# Designing a minibinder against the MPN domain of XF_0148

Target, the MPN domain of the UPF0758 protein XF_0148 from Xylella fastidiosa: SIHDPISAGRYFAQRLRANPNEVFAVLFLDNRHRAISFEELFHGTINGAEVHPREVVRRALTLNAAAVIVGHNHPSGNREPSPADRMITQRLKNALDLIDVRLVDHFVIGDGAPVSFAEHGWL

Starting design, a 92-residue minibinder: MSAKEIARELYRIFKRYYKSLDDDDEDFNYFVSITMSKIAELYRITGDEDAIFLAEILVDLSQDREKYSKEQKKNIFKRMLRAVKRLLKKLQ

The site lay on helices of the target, where hydrophobic Pro53, Val57, Leu61, Leu98 and Ile99 sat beside three positively charged residues, Arg54, Arg58 and Arg91. The binder faced it with helices 2 and 3. Every structure and binding outcome described here was computed, and none was measured.

## Helix 2 and the Ile99 side of the site

Trial 1 made R44W + S62L in the starting design, the initial running best. The binder's Arg44, on helix 2, had grazed the target's Asn64 and Ile99, while Ser62, on helix 3, had grazed the target's Leu98. The variant was expected to fall far short of the running best in binding. Trp44 rested against Asn64, and Leu62 still hardly reached Leu98. The added bulk thus brought little hydrophobic contact, though the contacts did not explain so large a drop.

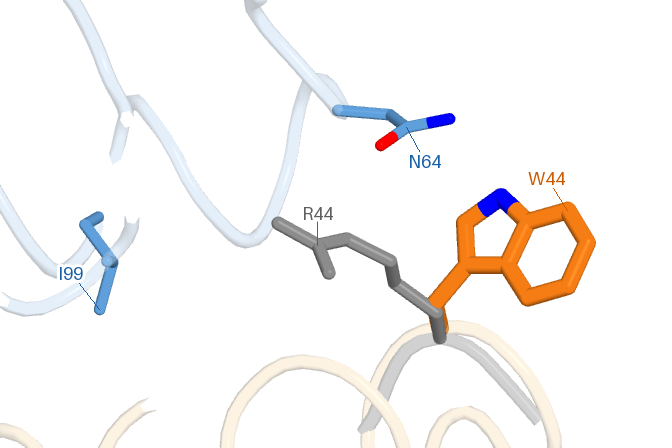
R44W beside the target's Asn64 and Ile99, with the old side chain in gray, the new one in orange and target residues in blue. Throughout, dashed lines are the polar contacts of just the one model drawn; the text counts only contacts that most of the models share.

Trial 2 made A40V on helix 2, where the binder's alanine had rested against the target's Ile99. The predicted effect on binding was an improvement, and the variant became the running best. Val40 reached the target's Leu61 as well as Ile99, so its two extra methyl groups probably filled space between them. Elsewhere, the binder's Val59 traded the target's Pro53 for Ala95, Val32 loosened from the target's Leu98, and Gln63 lost one of its hydrogen bonds to the target's Arg91.

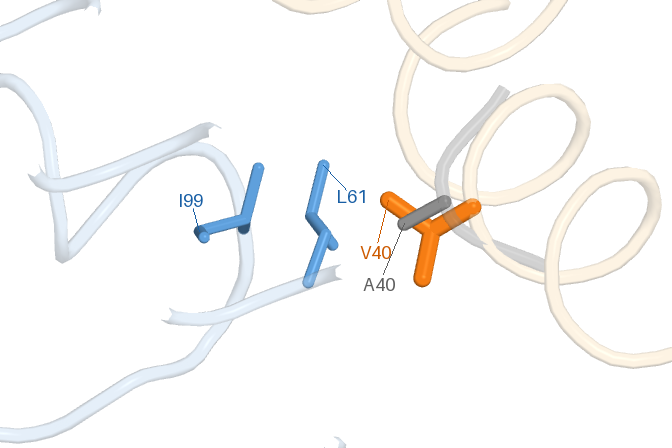
A40V with the target's Leu61 and Ile99.

## Helix 3, the arginine-rich edge and their surroundings

Trial 3 made A55Y + Q63I on helix 3. The binder's Ala55 had only brushed the target's Leu61, whereas Gln63 had lain against the target's Pro53 and Arg91 and hydrogen-bonded to the Arg91 backbone. With these changes, predicted binding weakened sharply. The complex could not be modelled with confidence, so no new contacts could be assigned. Tyrosine may have been too large for the alanine's place, and an isoleucine side chain cannot form hydrogen bonds, but the two effects could not be separated.

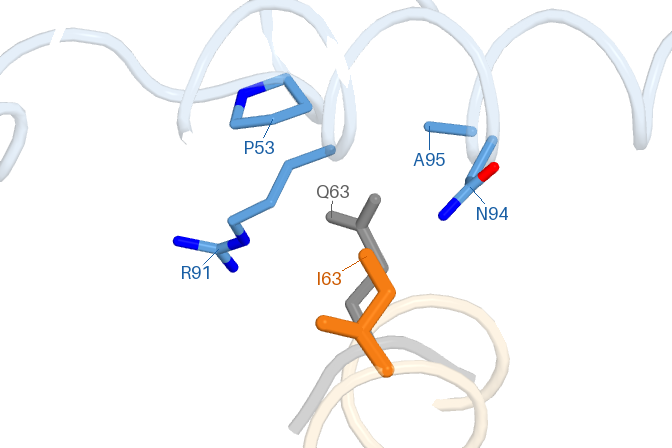
Q63I with the target's Pro53, Arg91, Asn94 and Ala95.

Trial 4 made Y43I + E56D. The binder's Tyr43, on helix 2, had covered the target's Leu61 and Thr62. Glu56, on helix 3, had formed a salt bridge with the target's Arg58, close to the like charge of the target's Glu55. As a result of the pair, predicted affinity was lost. Ile43 reached only Leu61, and Asp56 still touched Arg58 but formed its salt bridge with the target's Arg54. The binder's Val40 and Ile52 also lost contact with Leu61 and Arg58, respectively. The shorter side chains apparently spanned this surface less well.

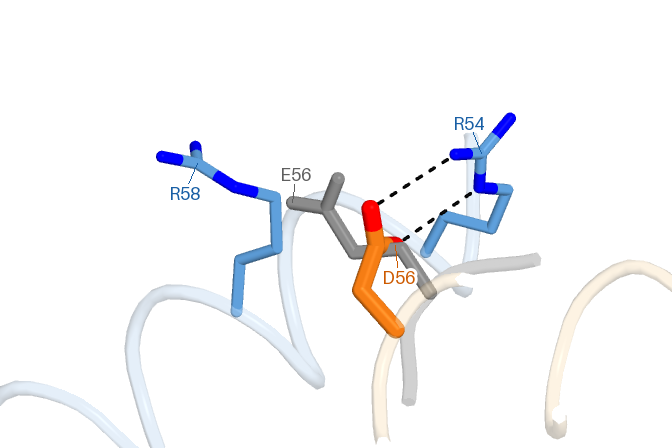
E56D with the target's Arg54 and Arg58.

Trial 5 made Q63Y + D64Q, changing both of the binder's partners for the target's Arg91: Gln63 had hydrogen-bonded to its backbone, and Asp64 had paired with its charge. Modelled engagement of the target waned greatly. Tyr63 lay against the target's Pro53 and Arg91 without the hydrogen bond, and Gln64 merely brushed the target's Arg54. The binder's Tyr43 also left the target's Thr62. Losing both polar links to Arg91 was a plausible cause.

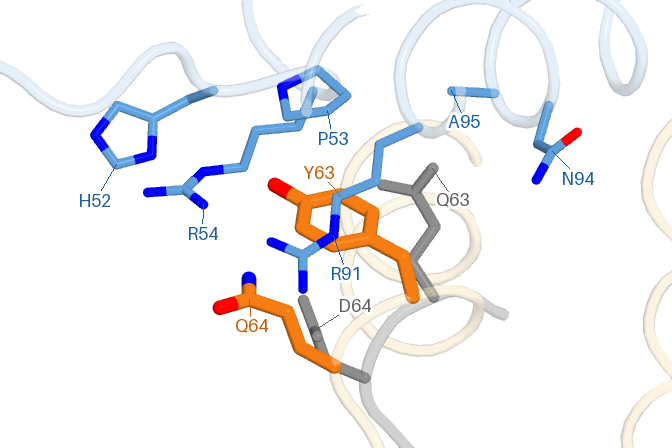
Q63Y + D64Q with nearby target residues, including Pro53, Arg54 and Arg91.

Trial 6 made L88Y on helix 4, where the binder's leucine had no lasting contact with the target. The variant was expected to roughly equal the running best and was not carried forward. Tyr88 also stayed clear of the target, which probably explained why the change mattered so little.

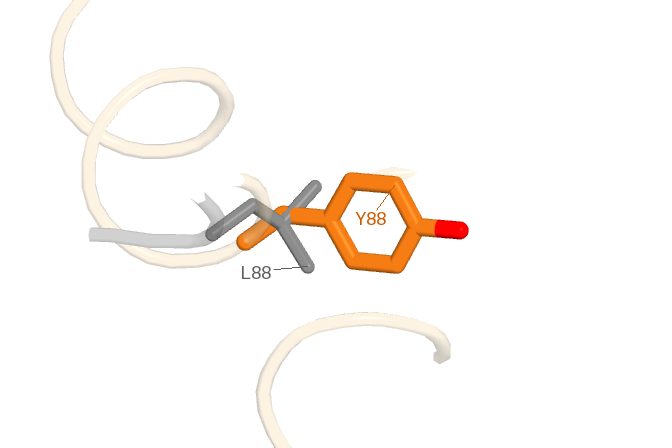
L88Y, with no target residue near enough to be drawn.

Trial 7 made A55S + E56S, replacing the binder's alanine beside the target's Leu61 and the glutamate that paired with the target's Arg58. The computed effect on binding was a reduction. Ser55 brushed Leu61 much as alanine had, while Ser56 hardly reached the target's Arg54 and Arg58. Serine is short and uncharged, so the lost salt bridge was the likelier cause, although neither change was tested alone.

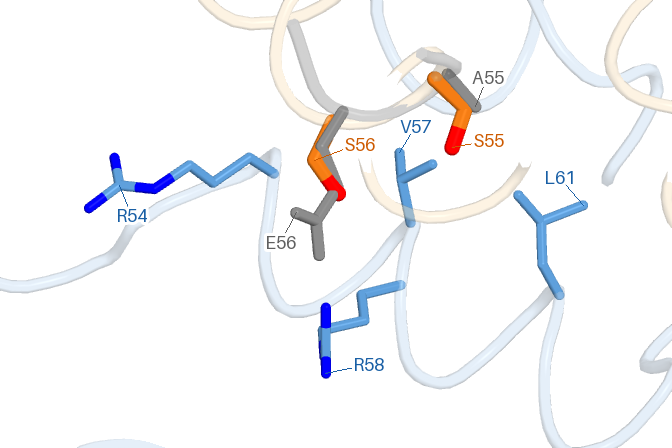
A55S + E56S with the target's Arg54, Val57, Arg58 and Leu61.

Trial 8 made V32I + E56F. The binder's Val32, on helix 2, had been in marginal contact with the target's Leu98, and Glu56 had been paired with the target's Arg58. With these changes, binding was predicted to weaken. Ile32 settled against Leu98, and Phe56 lay against the target's Arg54 and Arg58. However, the salt bridge was gone, and the binder's Tyr43, Val59 and Gln63 each lost a packing contact. An aromatic ring can stack on arginine, but here it seemed a poor substitute for a negative charge.

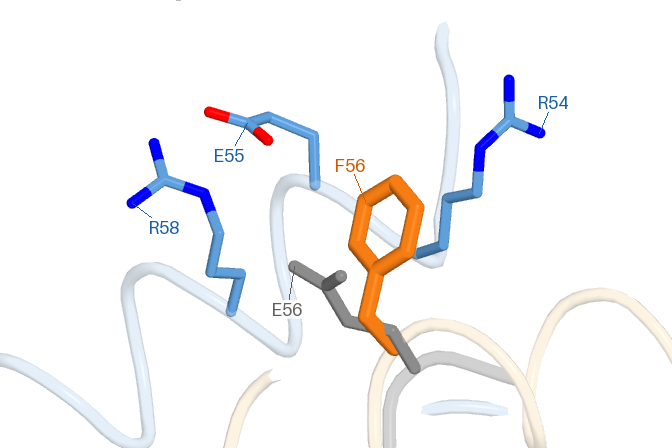
E56F with the target's Arg54, Glu55 and Arg58.

Trial 9 made Q63Y alone, replacing the binder's glutamine that touched the target's Pro53 and bonded to the backbone of the target's Arg91. A large amount of predicted affinity was lost as a result. Tyr63 touched Arg91 and hydrogen-bonded to it, but the backbone bond and the Pro53 contact disappeared. The binder's Tyr43 and Val59 also slipped off the target's Thr62 and Ala95, respectively. This change was therefore enough to produce a drop like that in trial 5. Glutamine's slim shape and backbone bond probably mattered more than hydrogen bonding in general.

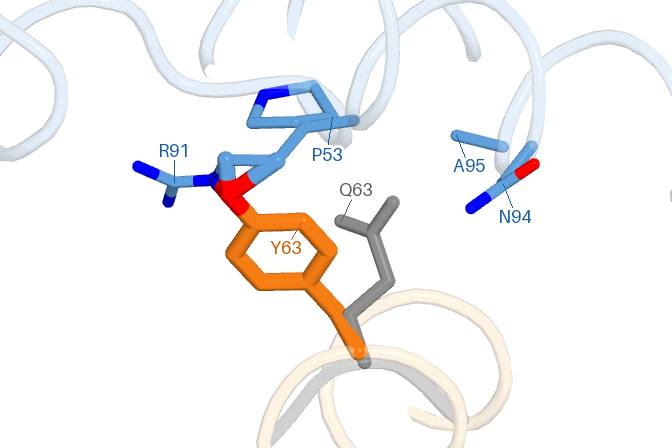
Q63Y with the target's Pro53, Arg91, Asn94 and Ala95.

Trial 10 made Y43F + D64M. The binder's Tyr43 had covered the target's Leu61 and Thr62, and Asp64 had formed a salt bridge with the target's Arg91. Engagement of the target waned in the prediction. Phe43 kept both of tyrosine's contacts, whereas Met64 made no lasting contact. This pointed to the lost charge pair, although a role for the tyrosine hydroxyl could not be excluded.

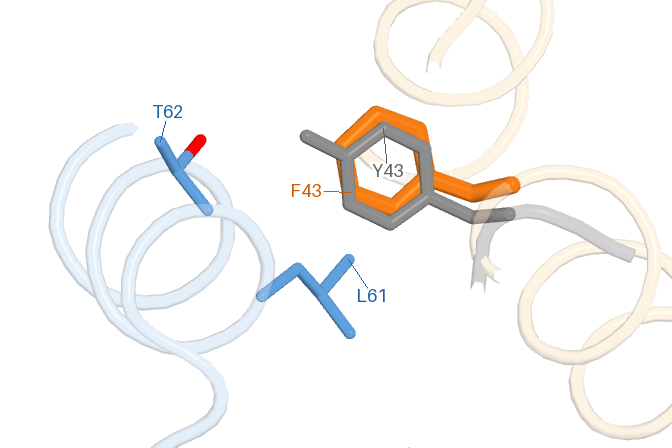
Y43F with the target's Leu61 and Thr62.

## The hydrophobic patch and its margins

Trial 11 made V40F + E49Q. The binder's Val40 had touched the target's Leu61 and Ile99, and Glu49, on helix 3, had formed a salt bridge with the target's Arg58. The variant was expected to bind far less well than the running best. Phe40 kept only Leu61, Gln49 had no stable partner, and the binder's Tyr43 lost the target's Thr62. The ring may have been too large for the space valine filled, but the simultaneous loss of charge could also have been responsible.

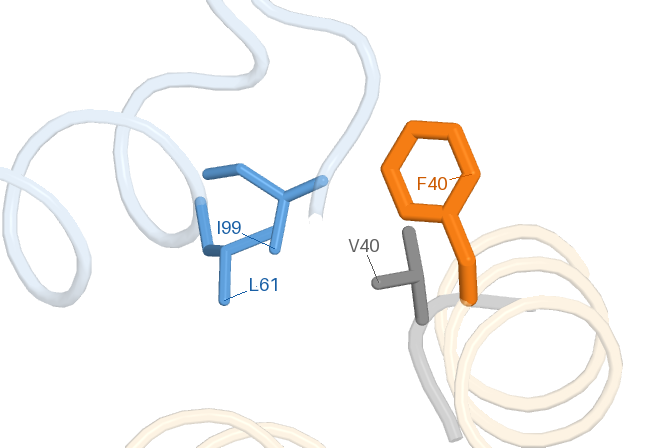
V40F with the target's Leu61 and Ile99.

Trial 12 made A55I, where the binder's alanine had just reached the target's Leu61. The predicted effect on binding was about neutral, so the running best stayed. Ile55 made firm contact with Leu61, while the binder's Tyr43 lost the target's Thr62. The position evidently had room for a larger aliphatic side chain, but one contact may have offset the other.

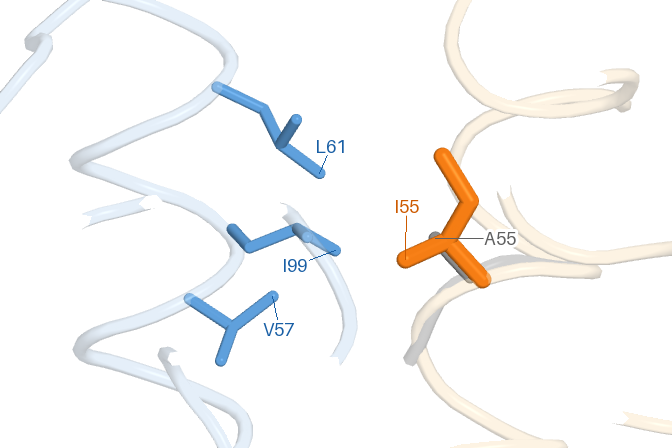
A55I with the target's Val57, Leu61 and Ile99.

Trial 13 made V59T + D64E on helix 3. The binder's Val59 had sat against the target's Val57 and Ala95, and Asp64 had paired with the target's Arg91. With these changes, modelled binding weakened greatly. Glu64 kept the salt bridge, while Thr59 touched the target's Pro53 and Arg54 in place of valine's partners. Threonine resembles valine in shape but swaps a methyl for a hydroxyl, which is costly to bury among hydrophobic groups. That was the likelier problem, though glutamate's extra length may also have counted.

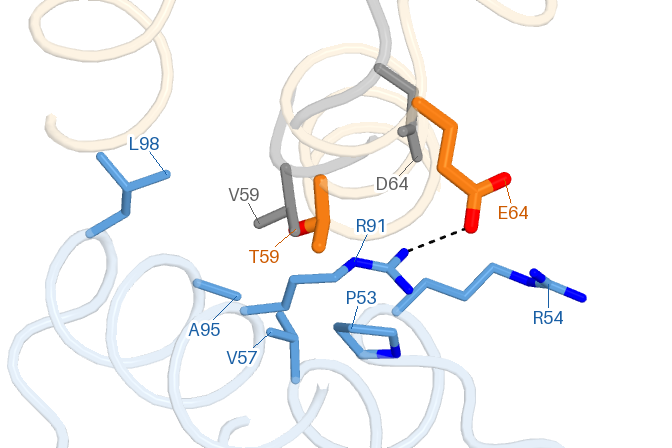
V59T + D64E with the target's Pro53, Arg54, Val57, Arg91, Ala95 and Leu98.

Trial 14 made S33K + I39V at two positions on the binder's helix 2 that had no lasting contact with the target. As a result, predicted affinity was gained, and the variant became the running best, with A40V retained. Neither new side chain made steady contact either. The binder's Val32 returned to the target's Leu98, Val59 moved from the target's Ala95 back to Pro53, and Gln63 regained a hydrogen bond to the target's Arg91. The helices may have seated slightly differently, but similar shifts had appeared in poorer variants. The contacts did not explain the gain, and neither change could be credited alone.

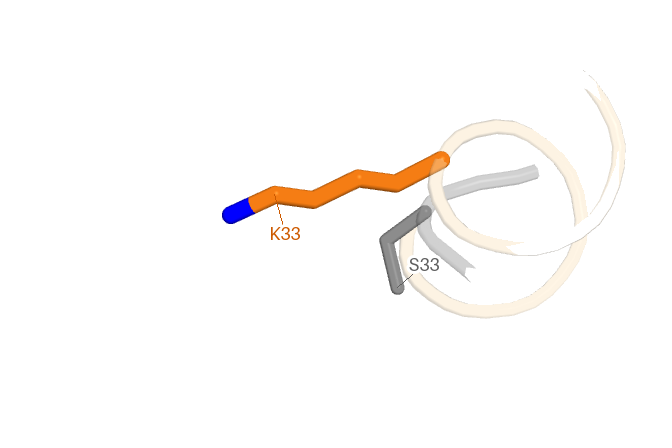
S33K, with no target residue within drawing range.

Trial 15 made V40Q, replacing the binder's valine between the target's Leu61 and Ile99. Predicted engagement of the target waned. Gln40 kept both contacts and even added a hydrogen bond to the Ile99 backbone. That bond probably did not repay the cost of removing water from an amide between two hydrophobic side chains. Together with trials 2 and 11, this suggested a space suited to a compact nonpolar residue larger than alanine.

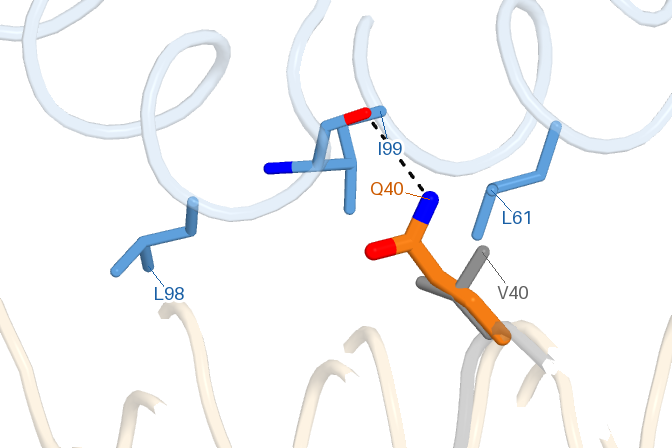
V40Q with the target's Leu61, Leu98 and Ile99.

## Around the target's Arg54

Trial 16 made R44K + D60I. The binder's Arg44 had no stable contact in the running best, while Asp60, on helix 3, had formed a salt bridge with the target's Arg54. The variant was expected to fall short of the running best. Lys44 grazed the target's Asn64, and Ile60 lay against Arg54 without a charge to pair with it. The binder's Gln63 also lost its contact with the target's Pro53 and a hydrogen bond to Arg91. Any of these losses could have contributed, and the trial did not separate the two changes.

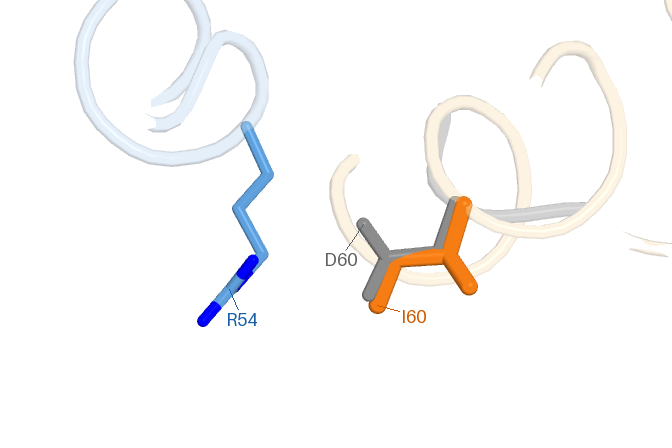
D60I with the target's Arg54.

Trial 17 made Y43Q + V59A. The binder's Tyr43 had covered the target's Leu61 and Thr62, and Val59 had nestled among the target's Pro53, Arg54 and Val57. The computed effect on binding was a large reduction. Gln43 touched Leu61 and hydrogen-bonded to its backbone but missed Thr62, while Ala59 only brushed the target's Val57 and Leu98. The binder's Val32 and Val40 each lost a contact, and Glu49 lost its salt bridge, although Glu56 gained one with Arg54. Removing hydrophobic surface from both helices probably loosened the whole interface.

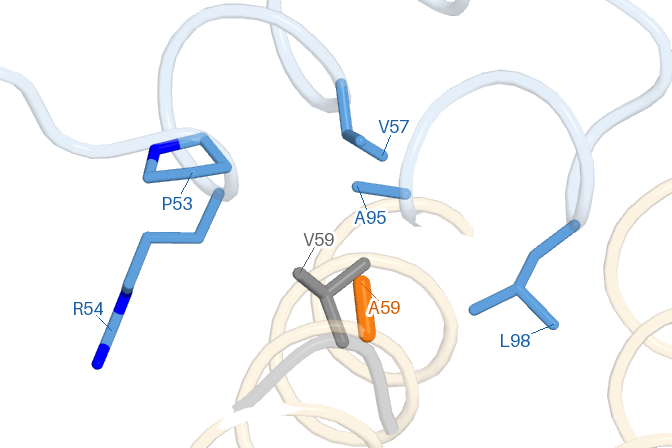
V59A with the target's Pro53, Arg54, Val57, Ala95 and Leu98.

Trial 18 made F31W + D60I. The binder's Phe31, on helix 2, had no lasting target contact, and Asp60 had paired with the target's Arg54. With these changes, predicted binding held about steady, and the running best stayed. Trp31 remained off the target, and Ile60 again lay against Arg54, this time with Gln63's contacts intact. The salt bridge therefore seemed replaceable. The drop in trial 16 may have involved R44K, unless Trp31 compensated indirectly here.

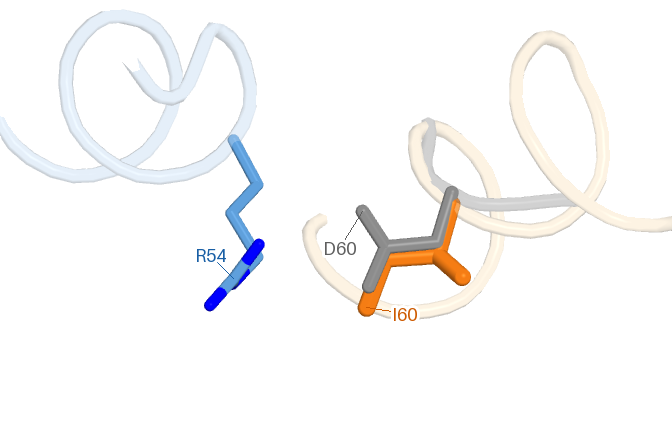
D60I beside the target's Arg54.

## The overall best design and what the site favored

The overall best came from trial 14 and carried S33K + I39V + A40V. It was predicted to bind far better than the start, and its interface was modelled with confidence.

Final design: MSAKEIARELYRIFKRYYKSLDDDDEDFNYFVKITMSKVVELYRITGDEDAIFLAEILVDLSQDREKYSKEQKKNIFKRMLRAVKRLLKKLQ

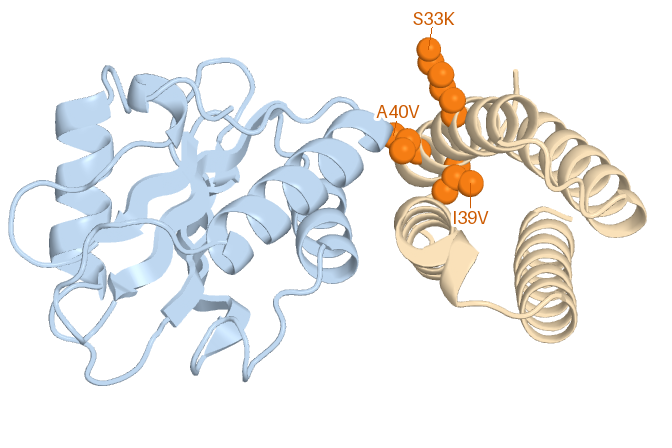
The whole final complex, with the target in pale blue, the binder in pale orange and side chains that differ from the start as orange spheres.

The predictions favored close-fitting hydrophobic side chains on the target's nonpolar patch. The clearest case was the binder's Val40, between the target's Leu61 and Ile99, which outperformed both alanine and glutamine. Variants tested with paired changes also supported valine at binder position 59, against the target's Pro53 and Val57, and an aromatic ring at 43, across the target's Leu61 and Thr62. The binder's Val32, Met36 and Ile52 completed the packing, although the latter two were never varied.

Around the patch, the predictions favored glutamine at binder position 63, bonded to the backbone of the target's Arg91. They also favored keeping the binder's Glu49 and Glu56 for the target's Arg58, and Asp64 for Arg91, though these were only changed in pairs. Binder positions 55 and 60 could accept isoleucine, with no predicted gain. Lys33 and Val39 were favored together, for reasons that remained unclear.

The predictions argued against bulky rings at binder positions 40 and 63, polar side chains at 40 and 59, and removing the acids that faced the target's Arg58 and Arg91. They gave no reason to pursue an extra contact or hydrogen bond at the expense of fit.